Engineer: The target is the Rho-binding antiterminator from Pseudoalteromonas.

Target sequence: MNNRTRVNQVMTCDDHDFIEIACLYNYSIKVTTRSADNYQGRALDTQYNQQRQQCICIICDEQPILIELDTIAEIHVLTPNPHFSYLRV

Starting minibinder: QTYEEKVREMQEILRSGGASPEEILRLRKSASAFVRRNIARMSLAEANELPRLRRALLRLYLERAAQ

Co-folded model of the target and the binder:
Amino acid sequence: MNNRTRVNQVMTCDDHDFIEIACLYNYSIKVTTRSADNYQGRALDTQYNQQRQQCICIICDEQPILIELDTIAEIHVLTPNPHFSYLRV
Amino acid sequence: QTYEEKVREMQEILRSGGASPEEILRLRKSASAFVRRNIARMSLAEANELPRLRRALLRLYLERAAQ
């Protein structure tokens, strides 16, 4: 374990990086928005929508859906993996 | 700095294969900052090319960090 005292703050991963990891490995995730909507699907990529807001694209039952990142409250990762299982935004 | 210059910068790091994990993370962060500063003046096609390149950089980062 290579923990260092924070003399220089080094950014290694943040919430956006965990979202990108889910897309890179196509994890199955459950997304909960701040309005309490829930979406479940396999993460595909991130992209900007017509309103120029960054979204995660997930596929649910072979249909892609876009969820704006700024609306996300929580992500649960259903795929066992070494990176993360839960993210609160 | 222009969109084409940012894209070329990202592509060169991907091509070279010699970047450290720290350099890759720095570039990914600067690319995100570039989009935030310029999104209103970018076409959607331009804006959406950068996520593809950022994901390629993430793959490279994970490969380097595993070494």

Analyst: All structures and outcomes here are computed predictions, with no experimental confirmation.

Engineer: What does phenylalanine in place of Leu58, in the binder's third helix, do?

Analyst: It is predicted to bind worse. Leu58 rests against the target's Glu20, Ile21 and Leu24, while phenylalanine keeps only Leu24. Binder Ala47 also loses touch with target Tyr48. Both side chains are hydrophobic, so shape is the likely issue: a flat ring may fit this target helix less well than a branched chain.

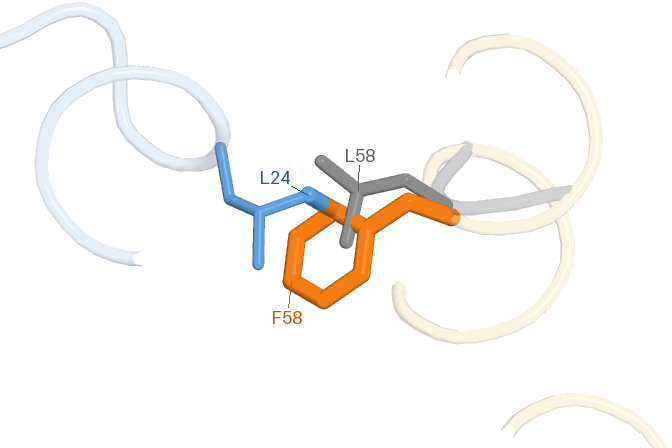
Phenylalanine (orange) in place of Leu58 (gray) with target Leu24 (blue), the old binder laid onto the new pose. Each close-up shows one of several predicted models, with close polar atoms joined by dashes; a bond that most other predictions lack is treated as absent in the text.

Engineer: And leucine in place of Asn48, in the same helix?

Analyst: That ranks far lower. The binder's Asn48 lies against target Gln47 and Tyr48 and hydrogen bonds to the Tyr48 backbone. The variant has no reliable placement on the target. Leucine is similar in size but lacks the amide, which suggests that the hydrogen bond helps position the binder.

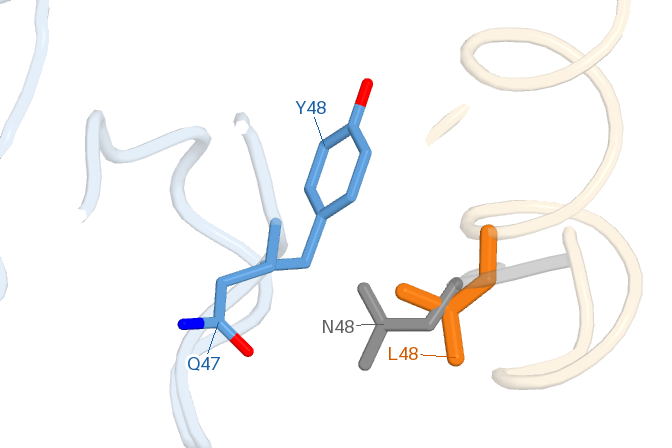
Leucine in place of Asn48, with target Gln47 and Tyr48.

Engineer: How about phenylalanine in place of Leu25 and isoleucine in place of Val35, in the second helix, with isoleucine in place of Leu44 in the third?

Analyst: The ranking barely moves, so the baseline stays. Binder Phe25 reaches target Thr12, where leucine had no steady contact. Ile35 meets target Tyr48 as valine did, and position 44 trades target Asn49 and Gln50 for Arg52. Binder Lys29 also gains a salt bridge to target Asp17. Added contacts need not bring a net gain.

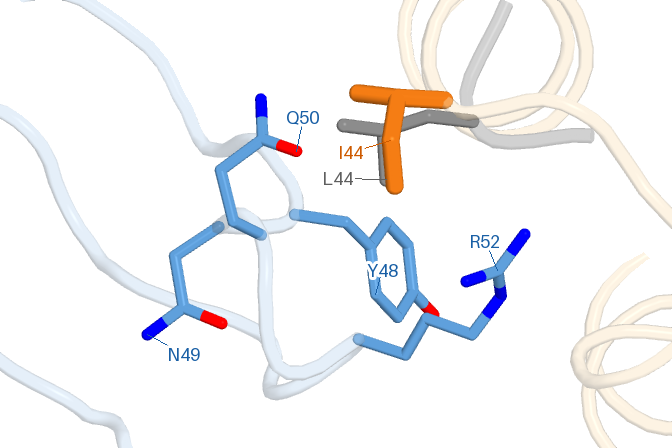
Isoleucine in place of Leu44, with target Tyr48, Asn49, Gln50 and Arg52.

Engineer: What about valine in place of Ala47, in the third helix?

Analyst: Predicted binding is about the same. Either residue sits against target Tyr48, and binder Tyr61 picks up target Met11. There seems to be room for a slightly larger side chain but no reward for it, so alanine stays.

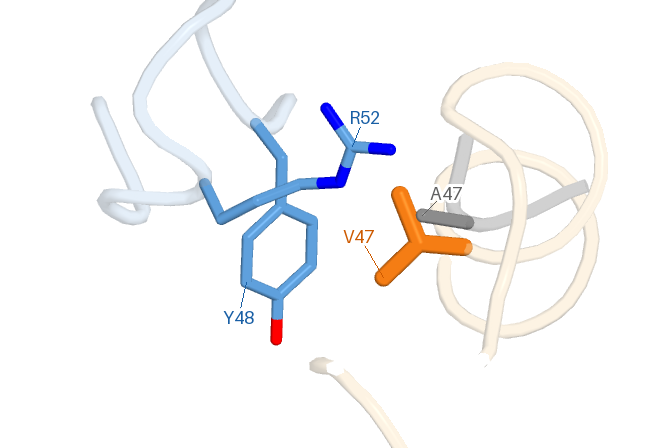
Valine in place of Ala47, with target Tyr48 and Arg52.

Engineer: Farther along that helix, valine in place of Arg59?

Analyst: The modelled interface deteriorates. Both residues touch target Leu24, so the contacts don't explain it. Valine favors helices less than arginine does and has a shorter reach, and either property might contribute.

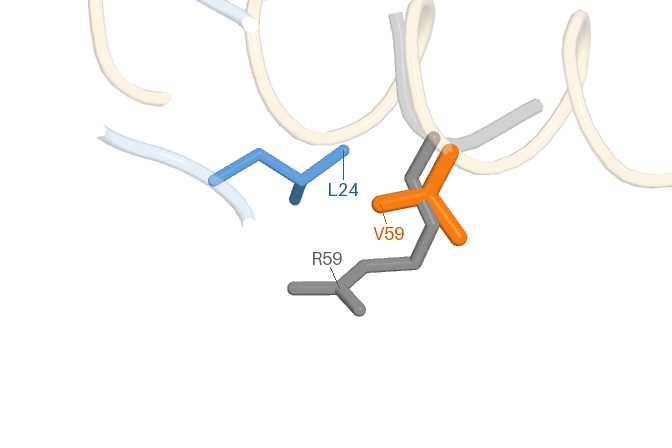
Valine in place of Arg59, with target Leu24.

Engineer: Suppose the second helix has leucine in place of Arg28, and the third has phenylalanine in place of Leu58 and valine in place of Leu62.

Analyst: Together they are predicted to weaken binding. Binder position 28 loses its salt bridge to target Asp17, and position 62 its contact with target Tyr25. Phe58 keeps target Glu20 and Ile21 but drops Leu24, and binder Arg55 no longer pairs with Glu20. Losing charge pairs along an acidic helix is a plausible cost, though no single swap can be blamed.

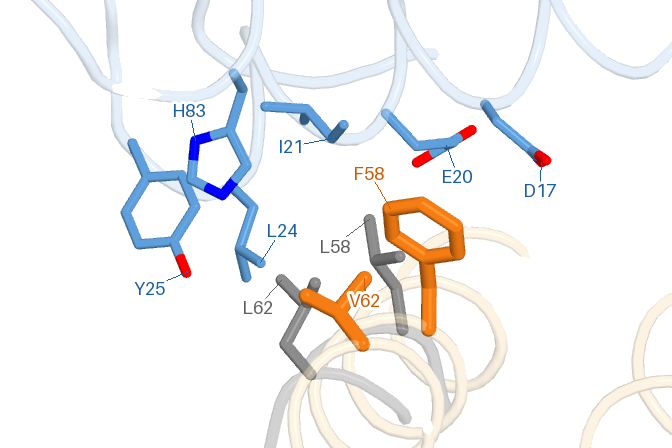
Phenylalanine in place of Leu58 and valine in place of Leu62, with target Asp17, Glu20, Ile21, Leu24 and Tyr25.

Engineer: And valine in place of Ala47, leucine in place of Arg59 and tyrosine in place of Leu62, all in the third helix?

Analyst: This variant ranks far lower. The original residues touch target Tyr48, Leu24 and Tyr25 respectively, but the new complex is too uncertain to read contacts from. Valine at 47 is tolerated alone, so suspicion falls on the other swaps or the combination.

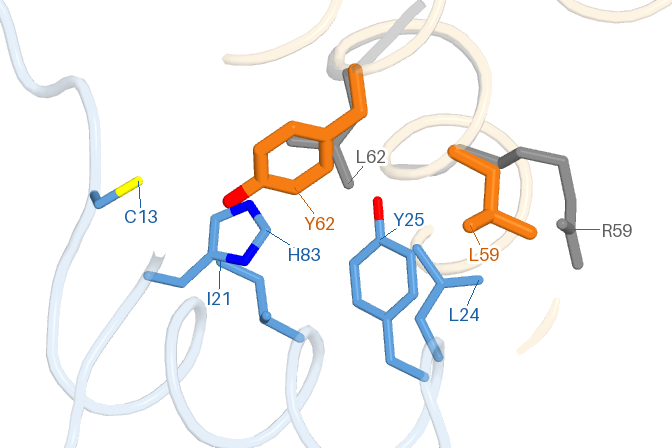
Tyrosine in place of Leu62 and leucine in place of Arg59, laid onto the earlier pose, with target Ile21, Leu24 and Tyr25.

Engineer: What happens with phenylalanine in place of Leu44, near the start of the third helix?

Analyst: Binding is predicted to be worse. The ring touches target Asn49 and Gln50 just as leucine does, so the contacts give no clear reason. Aromatic bulk may simply suit those polar neighbors poorly.

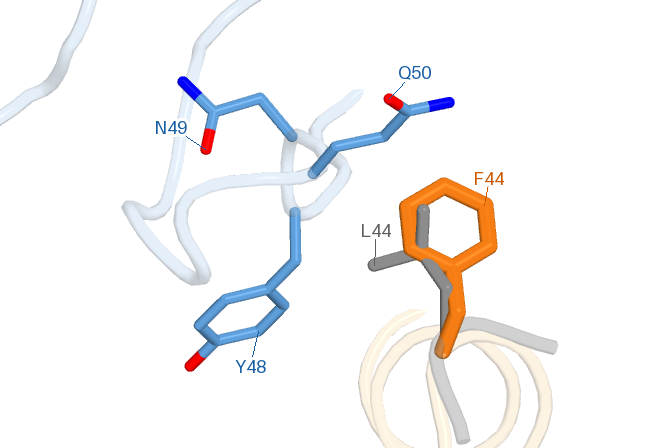
Phenylalanine in place of Leu44, with target Tyr48, Asn49 and Gln50.

Engineer: And isoleucine in place of Leu44 on its own?

Analyst: It ranks about level with the baseline and isn't kept. Its contact again moves from target Asn49 and Gln50 to Arg52. This position appears to tolerate a leucine-sized aliphatic chain better than a ring, even when its partners change.

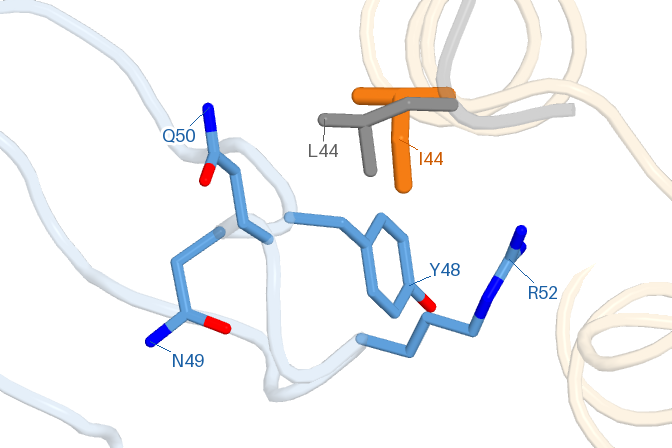
Isoleucine in place of Leu44, with target Tyr48, Asn49, Gln50 and Arg52.

Engineer: In the second helix, what does tyrosine in place of Val35 do?

Analyst: The swap is predicted to weaken binding. Valine nestles against target Tyr48, whereas tyrosine only grazes it, and binder Leu44 loses target Gln50. Since isoleucine preserves the Tyr48 contact, a compact branched chain probably fits where a long aromatic one cannot settle.

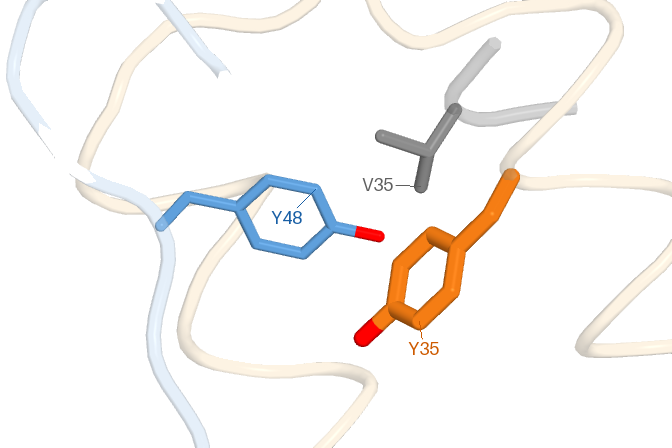
Tyrosine in place of Val35, with target Tyr48.

Engineer: How about arginine in place of Gln11 in the first helix, threonine in place of Ser20 in the following loop, and alanine in place of Ile24 in the second helix?

Analyst: The modelled interface improves, and this becomes the baseline. None of these binder positions steadily touches the target before or after. Elsewhere, binder Arg54 gains packing against target His16 and a salt bridge to Asp17, and binder Arg55 settles against target Glu20. Binder Asn48, Leu58 and Leu62 lose packing with target Tyr48, Ile21 and Tyr25 respectively. The effect looks indirect, perhaps through how the helices sit, and cannot be assigned to one swap.

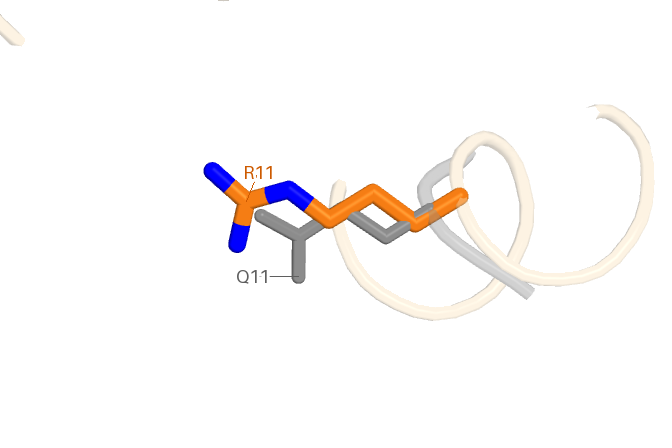
Arginine in place of Gln11, with no target residue close enough to draw.

Engineer: On that baseline, asparagine in place of Arg28, in the second helix?

Analyst: Predicted binding hardly changes, and arginine stays. The salt bridge to target Asp17 becomes a hydrogen bond, while binder Lys29 pairs with target Asp14 and Asp17, possibly compensating for the missing charge. Other contacts shuffle too, including the loss of binder Arg55's hydrogen bond to target Thr46.

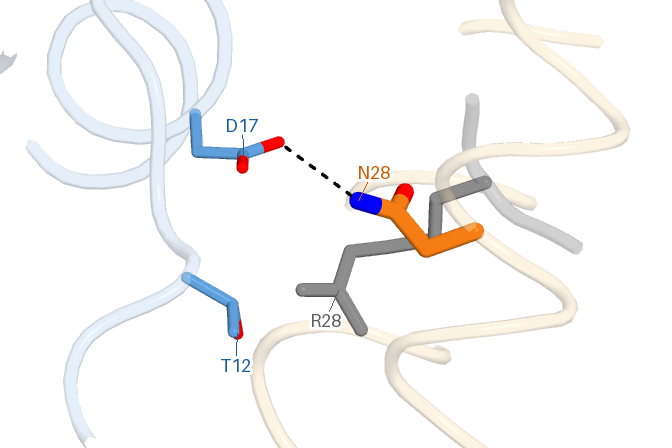
Asparagine in place of Arg28, with target Thr12 and Asp17.

Engineer: What of glutamine in place of Leu25 in the second helix, with tyrosine in place of Ala47 and histidine in place of Leu58 in the third?

Analyst: It is predicted to bind far worse. In the baseline, Leu25 grazes target Asp17, Ala47 meets target Tyr48, and Leu58 lies along target Asp17, Glu20 and Leu24. No dependable binding arrangement emerges for the variant. Crowding at 47 or polarity at 58 could be responsible, but their effects aren't separated.

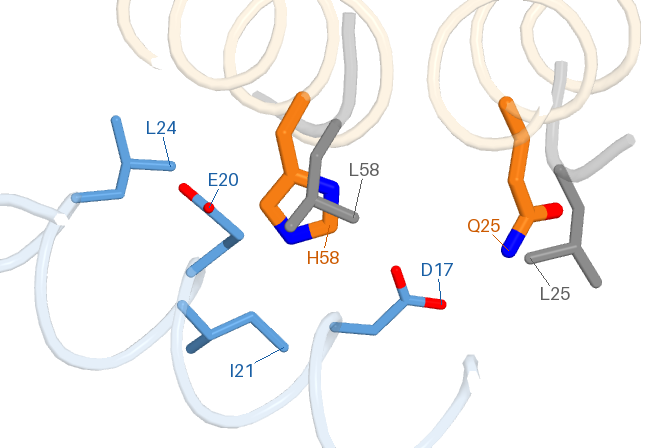
Histidine in place of Leu58 and glutamine in place of Leu25, with target Asp17, Glu20, Ile21 and Leu24.

Engineer: And isoleucine in place of Met42, in the loop before the third helix, plus serine in place of Asn48 and tyrosine in place of Arg55 within that helix?

Analyst: The modelled interface deteriorates sharply, leaving the binder's placement uncertain. In the baseline, Met42's backbone hydrogen bonds to target Arg52, and Asn48 bonds to target Tyr48's backbone. Arg55 pairs with target Glu20 and bonds to Thr46. Serine may be too short to stand in for asparagine, and tyrosine lacks arginine's charge, though neither is tested alone.

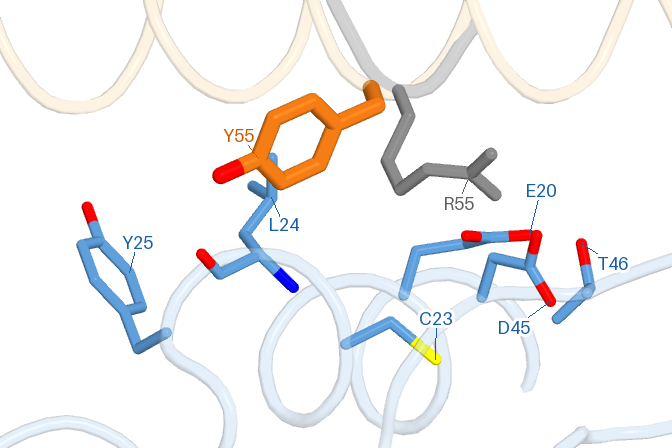
Tyrosine in place of Arg55, laid onto the earlier pose, with target Glu20, Leu24, Asp45 and Thr46.

Engineer: What does tyrosine in place of Ser32, in the second helix, change?

Analyst: It ranks about the same, so serine stays. Serine only brushes target His16, while tyrosine covers target Thr12, Cys13 and His16 and hydrogen bonds to the Met11 backbone. Binder Arg54 and Arg55 gain polar contacts, but Asn48 and Arg55 lose packing with target Gln47 and Asp45 respectively. The gains and losses may cancel.

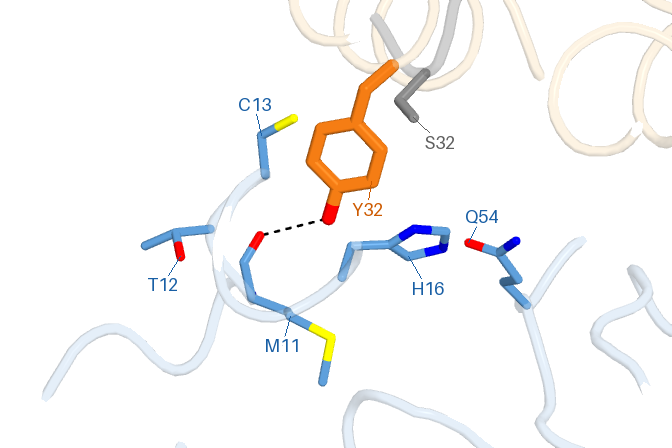
Tyrosine in place of Ser32, with target Met11, Thr12, Cys13 and His16.

Engineer: And alanine in place of Ile39, in the loop after the second helix?

Analyst: That is predicted to bind far better and becomes the baseline. Isoleucine touches target Tyr48 and Arg52, with a backbone hydrogen bond to Arg52. Alanine keeps only the packing against Arg52, and binder Leu44 loses target Gln50. However, binder Leu25 now lies against target Thr12, Cys13 and Asp14. A smaller loop residue may let the second helix seat better, so a local loss could pay off farther away.

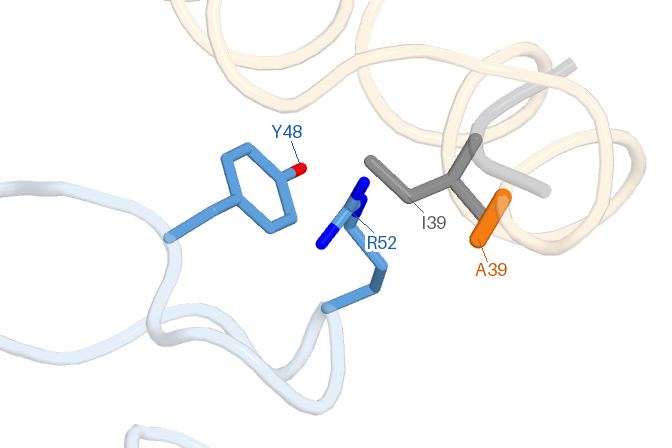
Alanine in place of Ile39, with target Tyr48 and Arg52.

Engineer: How about tyrosine in place of Arg28 in the second helix, with arginine in place of both Ala47 and Pro51 in the third?

Analyst: The variant ranks far lower, and the binder shifts. Tyr28 hydrogen bonds to target Asp17 but cannot keep the salt bridge. Arg47 still touches target Tyr48 but brings positive charge close to target Arg52. Position 51 leaves target Tyr48 for Asp45 and Thr46. Although new salt bridges form, binder Arg36 loses target Asp70, and binder Leu25 loses target Cys13 and Asp14. Repulsion and disturbed packing are plausible causes, neither of them isolated.

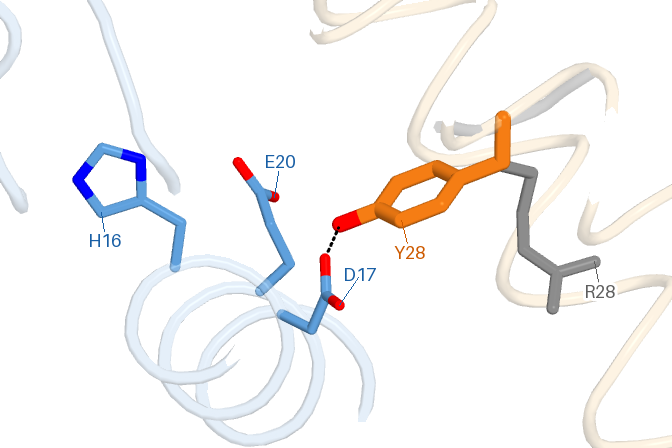
Tyrosine in place of Arg28 with target His16, Asp17 and Glu20, the old binder laid onto the new pose.

Engineer: Which design is best overall?

Analyst: The one carrying Arg11, Thr20, Ala24 and Ala39, which is predicted to bind far better than the start.

Its sequence: QTYEEKVREMREILRSGGATPEEALRLRKSASAFVRRNAARMSLAEANELPRLRRALLRLYLERAAQ

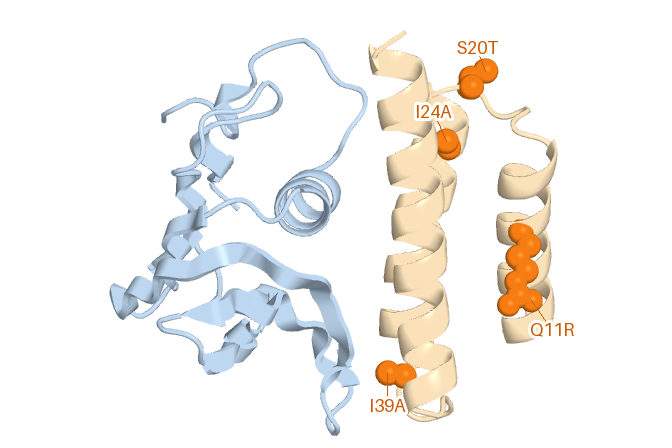
The final complex, with the target pale blue, the binder pale orange and side chains that differ from the start as orange spheres.

Engineer: What does this target want from a binder?

Analyst: The predictions favor compact side chains around target Tyr48, supplied by binder Val35, Leu44, Ala47 and Pro51, with Asn48 bonding to that tyrosine's backbone. Beside target Arg52, they favor a small residue at binder position 39, the clearest gain from a single swap, while Met42 supplies a backbone hydrogen bond.

The target's acidic Asp14, Asp17 and Glu20 are met by binder Arg28, Arg54 and Arg55, although asparagine is tolerated at 28. Binder Arg36 pairs with target Asp70. Binder Leu58, Arg59 and Leu62 lie along the target helix from Asp17 to Leu24, and binder Leu25 and Tyr61 cover the target loop around Thr12 and Cys13.

The predictions argue against aromatic bulk at binder positions 35, 44 and 58, leucine at 48 and valine at 59. Less certainly, they disfavor positive charge beside target Arg52. Overall, they favor fit and matched charge over simply adding contacts.